# Nanobody design against a Sphingobacteriaceae response regulator

The target is a response regulator from Sphingobacteriaceae, or possibly one domain of it. The modelled site spans a helix near the N-terminus, neighbouring loops, and a stretch rich in lysine and proline near the C-terminus.

Target sequence: MIDTNIEQQTICVIDDDKIQHFTIEKSIQMQGLTRNMICFENGEEAMTFFSTNTANASLLPDIIFLDINMPVVNGWQFLKQYELIKDQIKKEIKIYVVSSSINDSEIDQANSNIHVSGFLSKPLKPEKLREICTL

Starting nanobody (VHH) sequence: QVQLQESGGGLVQAGGSLRLSCAASGRTDGIYAMAWFRQTPGKEREFVAAILIEEGDTLYADSVKGRLTISRGNAKNTVSLQMNVLKPDDTAVYYCAAQDLARGRMNYYWGQGTQVTVSS

Predicted structure:
């Protein structure tokens, strides 16, 4: 029996690099993980989506991969704005901060944020993506 | 540290075909994706197509699906863009790009570009 109510995990990628969207999408597909994916190219568009849909938990993602270095609203600014609306959201959303470089300052900043579940380097390795998506 | 060299641009009649090539040289063992972008005067650079070097999976902009094909070339870290049924709107400078990981950093490299001109 195939249960048509199988919960599909929704992954959100907030990154101005379309190749990163593509890399994550293909890794999800190749590993047989969920294919529900929402992509934003900047933090402003992403925050508008979240702010508009706080009452609609089923429309919101379960996991966010958030790039730090984006134009308009960067990843740290997104996190500050997210805190203002977090209490209105009726689901747990795990946020992973993603960076093209590894430095202690970014790691410390990510680890000190109560909304951040982890810090990842680009490109997101398939095994790490699988671990995150199967928690 | 990665150098990209495009080739194959030129003048072609509408409806015709061209094949662009891009070869990466230098420190290429970390390249995981290569891509084509294009730019017309006065506009921002537009994504065209990308390929994951090891996996071979491809991504296309909606505007070029079915007409343009990105593929890996015969040589390692070489990609090509087969361009068919070309339209005047495809006229642009085409840039090759590559992404790699070096010393825990993701790097993005660009070629110098090759002109494609499609005459009516």
């Amino acid at each position: 029996m195939i249960d048509t109510n199988i919960e599909q995990q929704t992954i959100c990628v907030i990154d101005d690099d379309k190749i990163q969207h593509f890399t994550i999408e293909k890794s999800i597909q190749m590993q047989g993980l969920t294919r529900n994916m929402i992509c934003f190219e900047n933090g402003e568009e992403a925050m508008t989506f979240f702010s508009t849909n706080t009452a609609n938990a089923s429309l919101l993602p379960d996991i966010i991969f958030l790039d730090i270095n984006m134009p308009v609203v960067n990843g740290w600014q997104f996190l500050k704005q997210y805190e203002l609306i977090k209490d209105q959201i009726k689901k747990e959303i795990k946020i992973y901060v993603v960076s093209s470089s590894i430095n202690d300052s970014e790691i410390d900043q990510a680890n000190s944020n109560i909304h951040v579940s982890g810090f990842l380097s680009k490109p997101l390795k398939p095994e790490k993506l699988r671990e995150i998506c199967t928690l | 540290q990665v150098q990209l060299q495009e080739s194959g641009g030129g003048l072609v009649q509408a409806g015709g075909s061209l094949r662009l090539s891009c070869a990466a040289s230098g420190r290429t063992d970390g390249i995981y994706a290569m891509a084509w972008f294009r730019q017309t005067p006065g506009k921002e650079r537009e994504f065209v197509a990308a390929i994951l070097i090891e996996e071979g999976d491809t991504l296309y902009a909606d505007s070029v699906k079915g007409r343009l094909t990105i593929s890996r070339g015969n040589a390692k870290n070489t990609v090509s863009l087969q361009m068919n049924v070309l339209k005047p709107d495809d006229t642009a400078v085409y840039y090759c790009a590559a992404q790699d990981l070096a010393r825990g950093r993701m790097n993005y490299y660009w070629g110098q570009g090759t002109q494609v001109t499609v005459s009516s």

All structures and outcomes here come from computed predictions of the interface, not from measurements. Numbering is sequential along each chain and follows no antibody scheme. Each design is compared with the parent sequence, the best so far, and its substitutions carry forward only where stated.

## Design 1

Aspartate goes in place of Leu59 in CDR2. The starting nanobody has no reliable pose, so the leucine's contacts are unknown. Compared with the parent sequence, the substitution produces looser predicted binding. The pose remains uncertain, leaving the cause unclear.

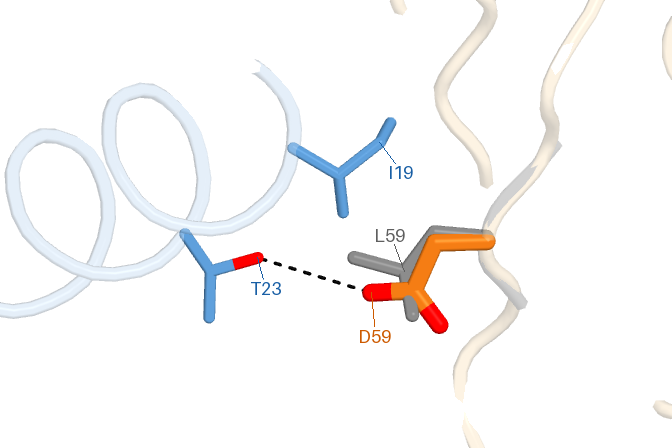
Aspartate in place of Leu59 near target Ile19 and Thr23, with the old side chain overlaid in gray, the new one orange and target residues blue. These views use one predicted model apiece and draw its polar contacts as dashes; the text counts only contacts that most of the models share.

## Design 2

Consider glycine in place of Ala33, a CDR1 residue with no assignable contacts: it is predicted to worsen binding. Glycine removes a methyl group and frees the backbone, but there is no dependable pose to show whether either matters.

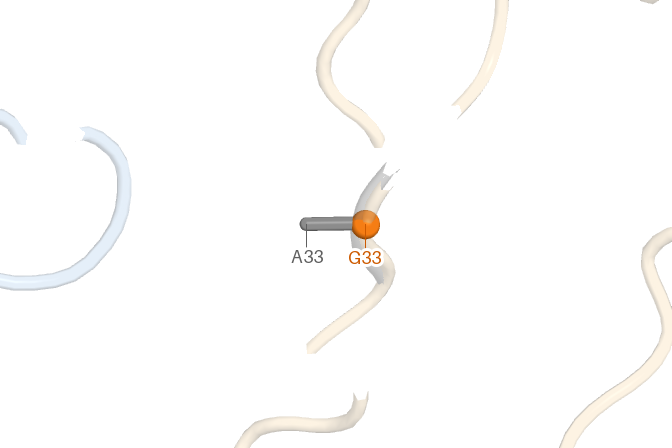
Glycine in place of Ala33, overlaid, with no target residue close enough to draw.

## Design 3

Tryptophans go in place of Tyr32 in CDR1 and Gln99 in CDR3, neither with known partners. Versus the parent sequence, this design is expected to bind worse. Its placement is still unreliable, and neither bulky ring can be singled out.

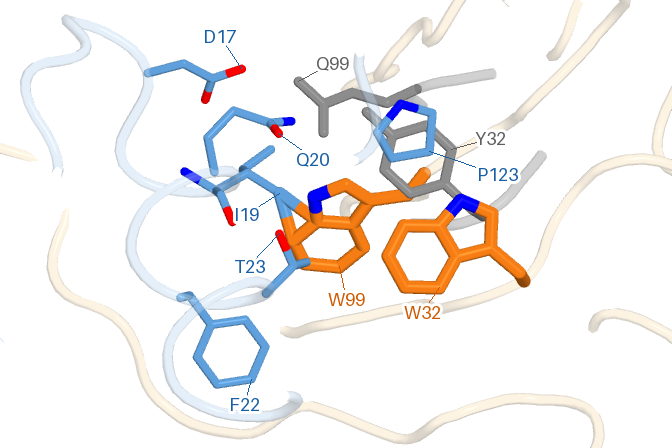
Tryptophans in place of Tyr32 and Gln99, with target Asp17, Ile19, Gln20, Phe22, Thr23 and Pro123.

## Design 4

Phenylalanine in place of Tyr108 removes a hydroxyl from a CDR3 residue whose contacts are undetermined. For predicted binding, this is detrimental. No trustworthy pose emerges to explain why.

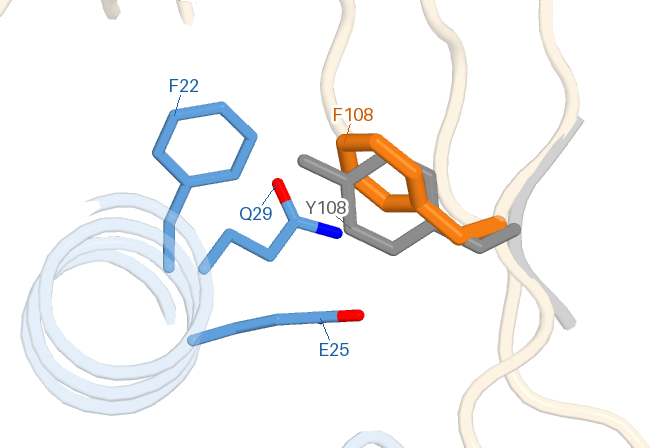
Phenylalanine in place of Tyr108, overlaid, with target Phe22, Glu25 and Gln29.

## Design 5

Valine in place of Ala35 enlarges a CDR1 side chain with no established partner. Compared with the parent sequence, it produces looser modelled binding. The nanobody's position stays unresolved, as does the reason.

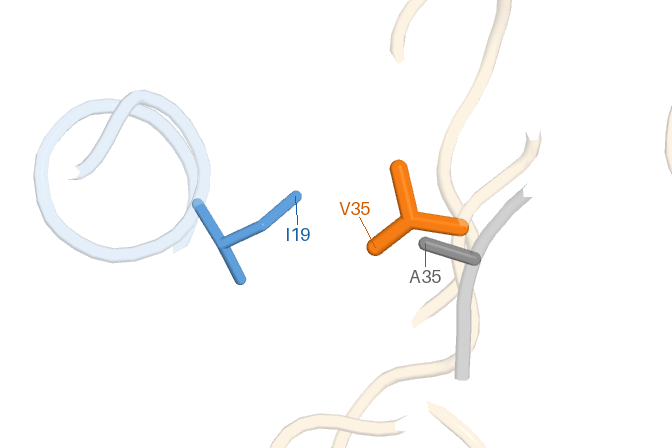
Valine in place of Ala35, with target Ile19.

## Design 6

Consider valine in place of Ala33, whose contacts are likewise unknown: it is predicted to improve binding greatly. The nanobody now takes a well-defined pose, with Val33 against target Ile19. The branched hydrophobic side chain probably fills space that alanine cannot, consistent with glycine faring worse. This design becomes the parent sequence.

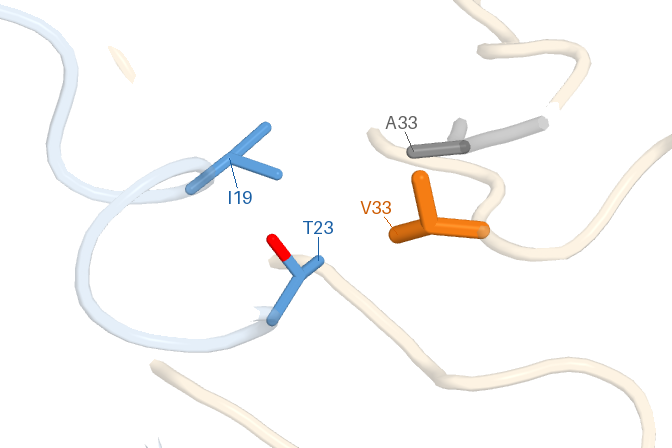
Valine in place of Ala33, with target Ile19 and Thr23.

## Design 7

Tryptophan goes in place of Tyr108, which hydrogen-bonds to target Asp17 and rests against Asp17 and Ile19. Versus the parent sequence, the design is predicted to bind far worse. The pose becomes unreliable, perhaps because the larger ring cannot reproduce tyrosine's fit and hydrogen bond.

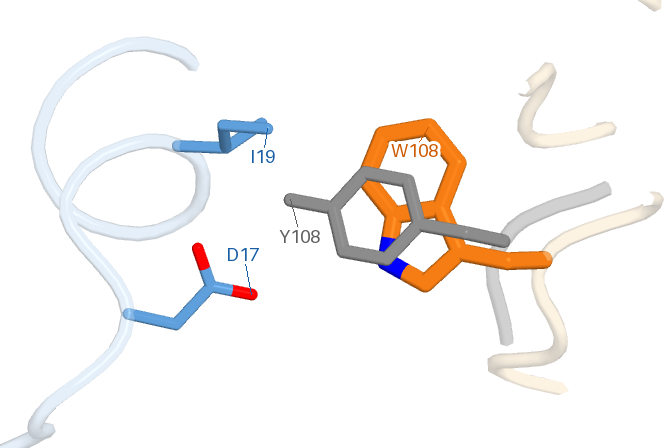
Tryptophan in place of Tyr108, with target Asp17 and Ile19.

## Design 8

Glutamine goes in place of Asp57, a CDR2 residue that lies against target Phe22 and Lys26 and forms a salt bridge with the lysine. For computed binding, this is detrimental. Gln57 still touches Lys26 but loses Phe22 and the salt bridge, while binder Leu101 loses target Pro126. The missing negative charge is a likely cause.

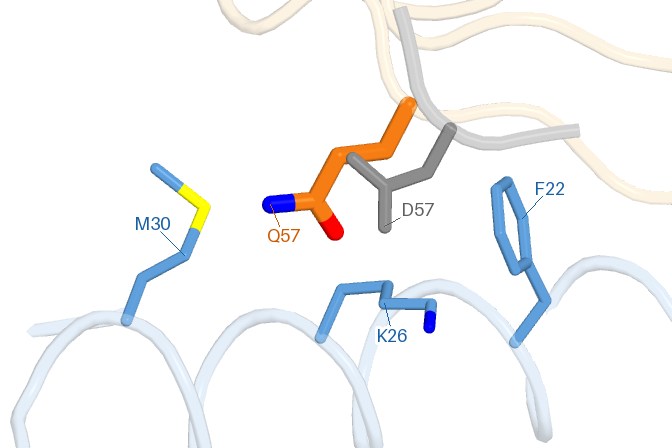
Glutamine in place of Asp57, with target Phe22, Lys26 and Met30.

## Design 9

Asparagine goes in place of Val33, which touches target Ile19, and valine in place of CDR2's Leu52, which touches target Phe22 and Lys26. Together they produce much looser predicted binding, with no dependable pose. A polar amide beside Ile19 or a shorter reach toward Phe22 could each be responsible.

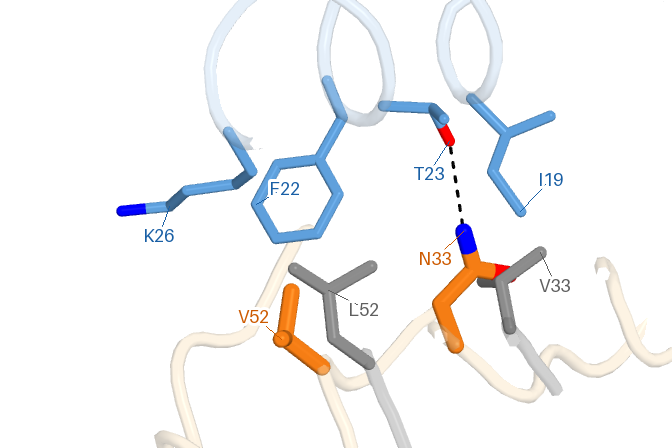
Asparagine in place of Val33 and valine in place of Leu52, with target Ile19, Phe22, Thr23 and Lys26.

## Design 10

Consider serine in place of Ala102, a CDR3 residue without a consistent target contact: it tends to leave predicted binding alone. Ser102 only grazes target Lys125, probably too lightly to matter. The parent sequence keeps alanine.

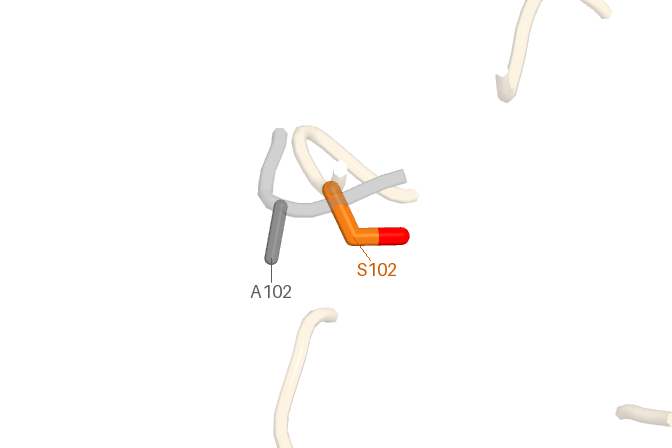
Serine in place of Ala102, with no target residue close enough to draw.

## Design 11

Tryptophan goes in place of Leu52 and glutamate in place of Asp57. Both original residues contact target Phe22 and Lys26, with Asp57 supplying the salt bridge. Versus the parent sequence, the design is expected to bind far worse, and it cannot be placed reliably. The charge is retained, so added bulk at either position may be the problem.

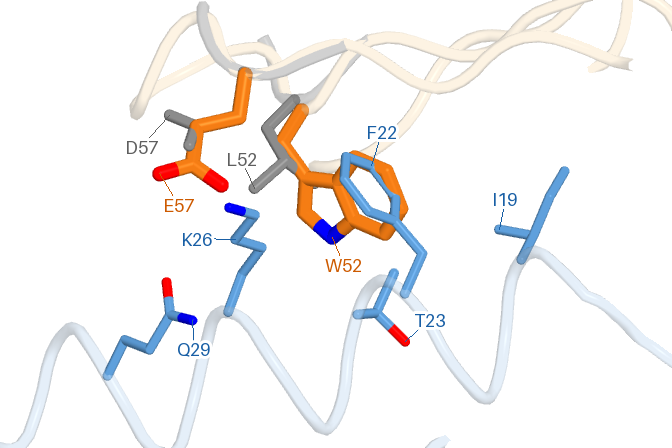
Tryptophan in place of Leu52 and glutamate in place of Asp57, overlaid on the parent pose, with target Ile19, Phe22, Thr23, Lys26 and Gln29.

## Design 12

Isoleucine goes in place of Glu55, a CDR2 residue touching target Met30. For predicted binding, this is roughly neutral. Ile55 keeps that contact, which apparently needs no charge, although binder Leu101 loses target Pro126. The parent sequence keeps glutamate.

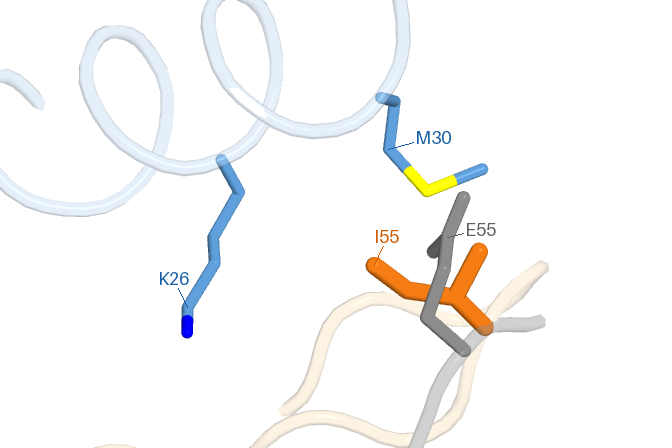
Isoleucine in place of Glu55, with target Lys26 and Met30.

## Design 13

In CDR3, tyrosine goes in place of Leu101, which touches target Pro123 and Pro126, and leucine in place of Asn107, which touches target Ser100. Compared with the parent sequence, the pair produces tighter predicted binding.

Both positions keep their partners, while Tyr101 adds target Lys125 and Leu107 adds target Lys122 and Pro123. Elsewhere, binder Tyr32 reaches Pro123 and binder Gln99 gains a hydrogen bond to target Gln20. Broader packing over proline rings and the hydrocarbon stems of lysines plausibly helps, though neither substitution is isolated. Both carry forward.

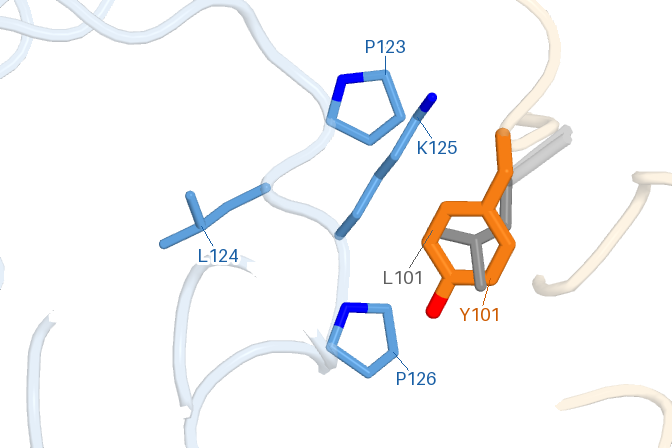
Tyrosine in place of Leu101, with target Pro123, Leu124, Lys125 and Pro126.

## Design 14

Consider phenylalanine in place of Tyr32, which touches target Thr23 and Pro123, together with arginine in place of CDR3's Gly104, which has no persistent partner. The pair is predicted to improve binding greatly. Phe32 keeps the same neighbours and Arg104 makes no lasting target contact, so the contacts do not explain the gain. Both substitutions join the parent sequence.

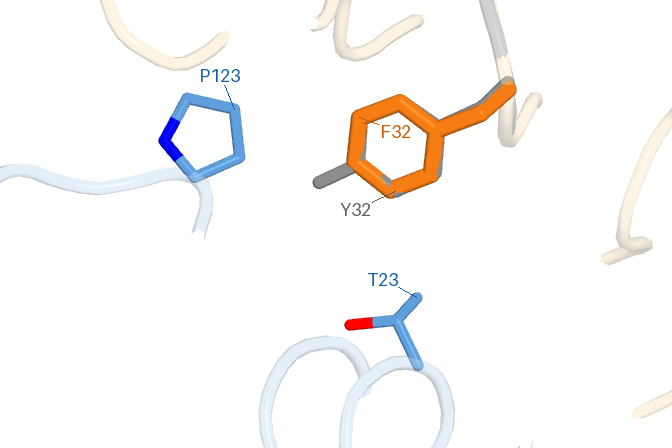
Phenylalanine in place of Tyr32, with target Thr23 and Pro123.

## Design 15

Arginine goes in place of Phe32, which rests on target Thr23 and Pro123, and asparagine in place of Asp57, which touches target Phe22 and pairs with Lys26. Versus the parent sequence, the design is predicted to bind far worse, and its pose is uncertain. A positive charge at a packing position, loss of the salt bridge, or both could account for this.

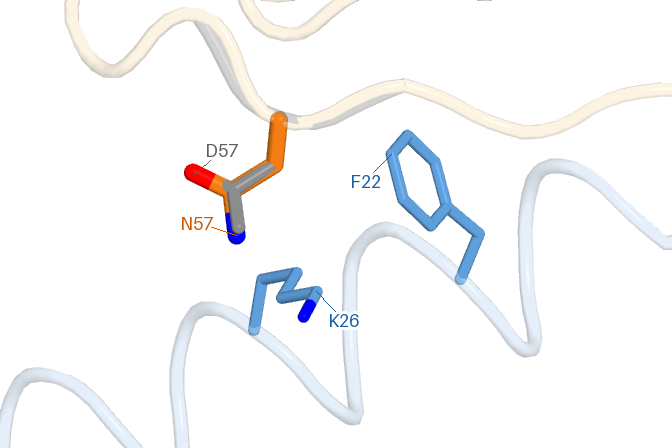
Asparagine in place of Asp57, overlaid on the parent pose, with target Phe22 and Lys26.

## Design 16

Tryptophan goes in place of Tyr101, which covers target Pro123, Lys125 and Pro126, and asparagine returns in place of Leu107, which covers target Ser100, Lys122 and Pro123. For modelled binding, the combination is detrimental.

Trp101 keeps tyrosine's partners, but Asn107 only brushes target Asp17, Ser100 and Lys122, and binder Val33 loses a contact with target Thr23. Thinner packing at position 107 is a plausible cause, though tryptophan may contribute.

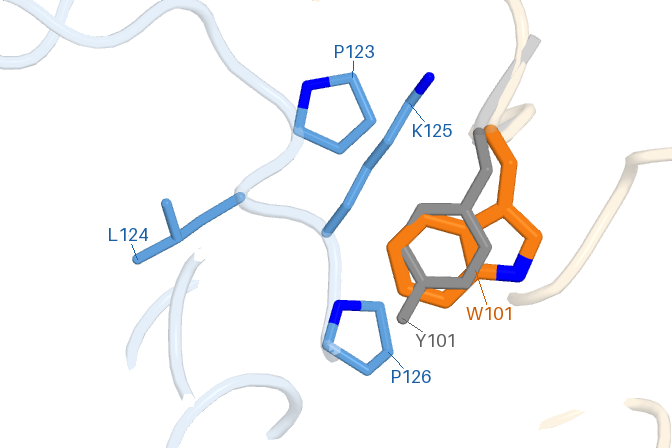
Tryptophan in place of Tyr101, with target Pro123, Leu124, Lys125 and Pro126.

## Design 17

Valine goes in place of Leu52, which contacts target Phe22 and Lys26, and phenylalanine in place of Tyr108, which contacts target Ile19 and hydrogen-bonds to Asp17. Compared with the parent sequence, they produce much looser predicted binding, without a reliable pose. Valine's shorter reach and the missing hydroxyl are both possible causes.

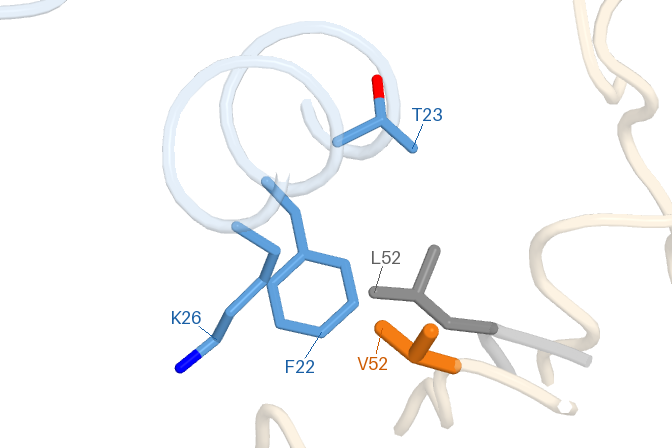
Valine in place of Leu52, with target Phe22, Thr23 and Lys26.

## The resulting nanobody

Design 14 is the best overall, with a confidently modelled interface and far better predicted binding than the start. It carries Phe32, Val33, Tyr101, Arg104 and Leu107.

Final sequence: QVQLQESGGGLVQAGGSLRLSCAASGRTDGIFVMAWFRQTPGKEREFVAAILIEEGDTLYADSVKGRLTISRGNAKNTVSLQMNVLKPDDTAVYYCAAQDYARRRMLYYWGQGTQVTVSS

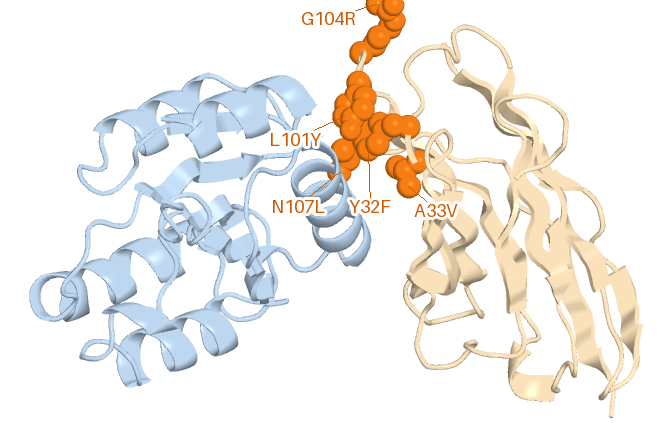
The final complex, with the target pale blue, the binder pale orange and side chains that differ from the start as orange spheres.

## What this target wants from a binder

The predictions favor hydrophobic cover for target Ile19. Binder Val33 has the clearest support as a single substitution, and Phe37, Phe47, Ala50 and Tyr108 surround the same residue. Along the helix, they favor leucine at binder position 52 against target Phe22 and Lys26, and aspartate at 57 to pair with that lysine. Binder Leu59 adds packing against target Lys18 and Phe22, while Tyr108 and Gln99 hydrogen-bond to target Asp17 and Gln20, respectively.

Around target Pro123, the predictions favor aromatic rings at binder positions 32 and 101 and leucine at 107. That evidence comes from paired substitutions, and the contribution of binder Arg104 remains unresolved. Positions 55 and 102 each tolerate the one alternative tried.

The predictions argue against tryptophan at binder position 108 and against removing the charge at 57. Less directly, paired substitutions caution against valine or tryptophan at 52, glutamate at 57, asparagine at 33 or 107, arginine at 32, and loss of the Tyr108 hydroxyl.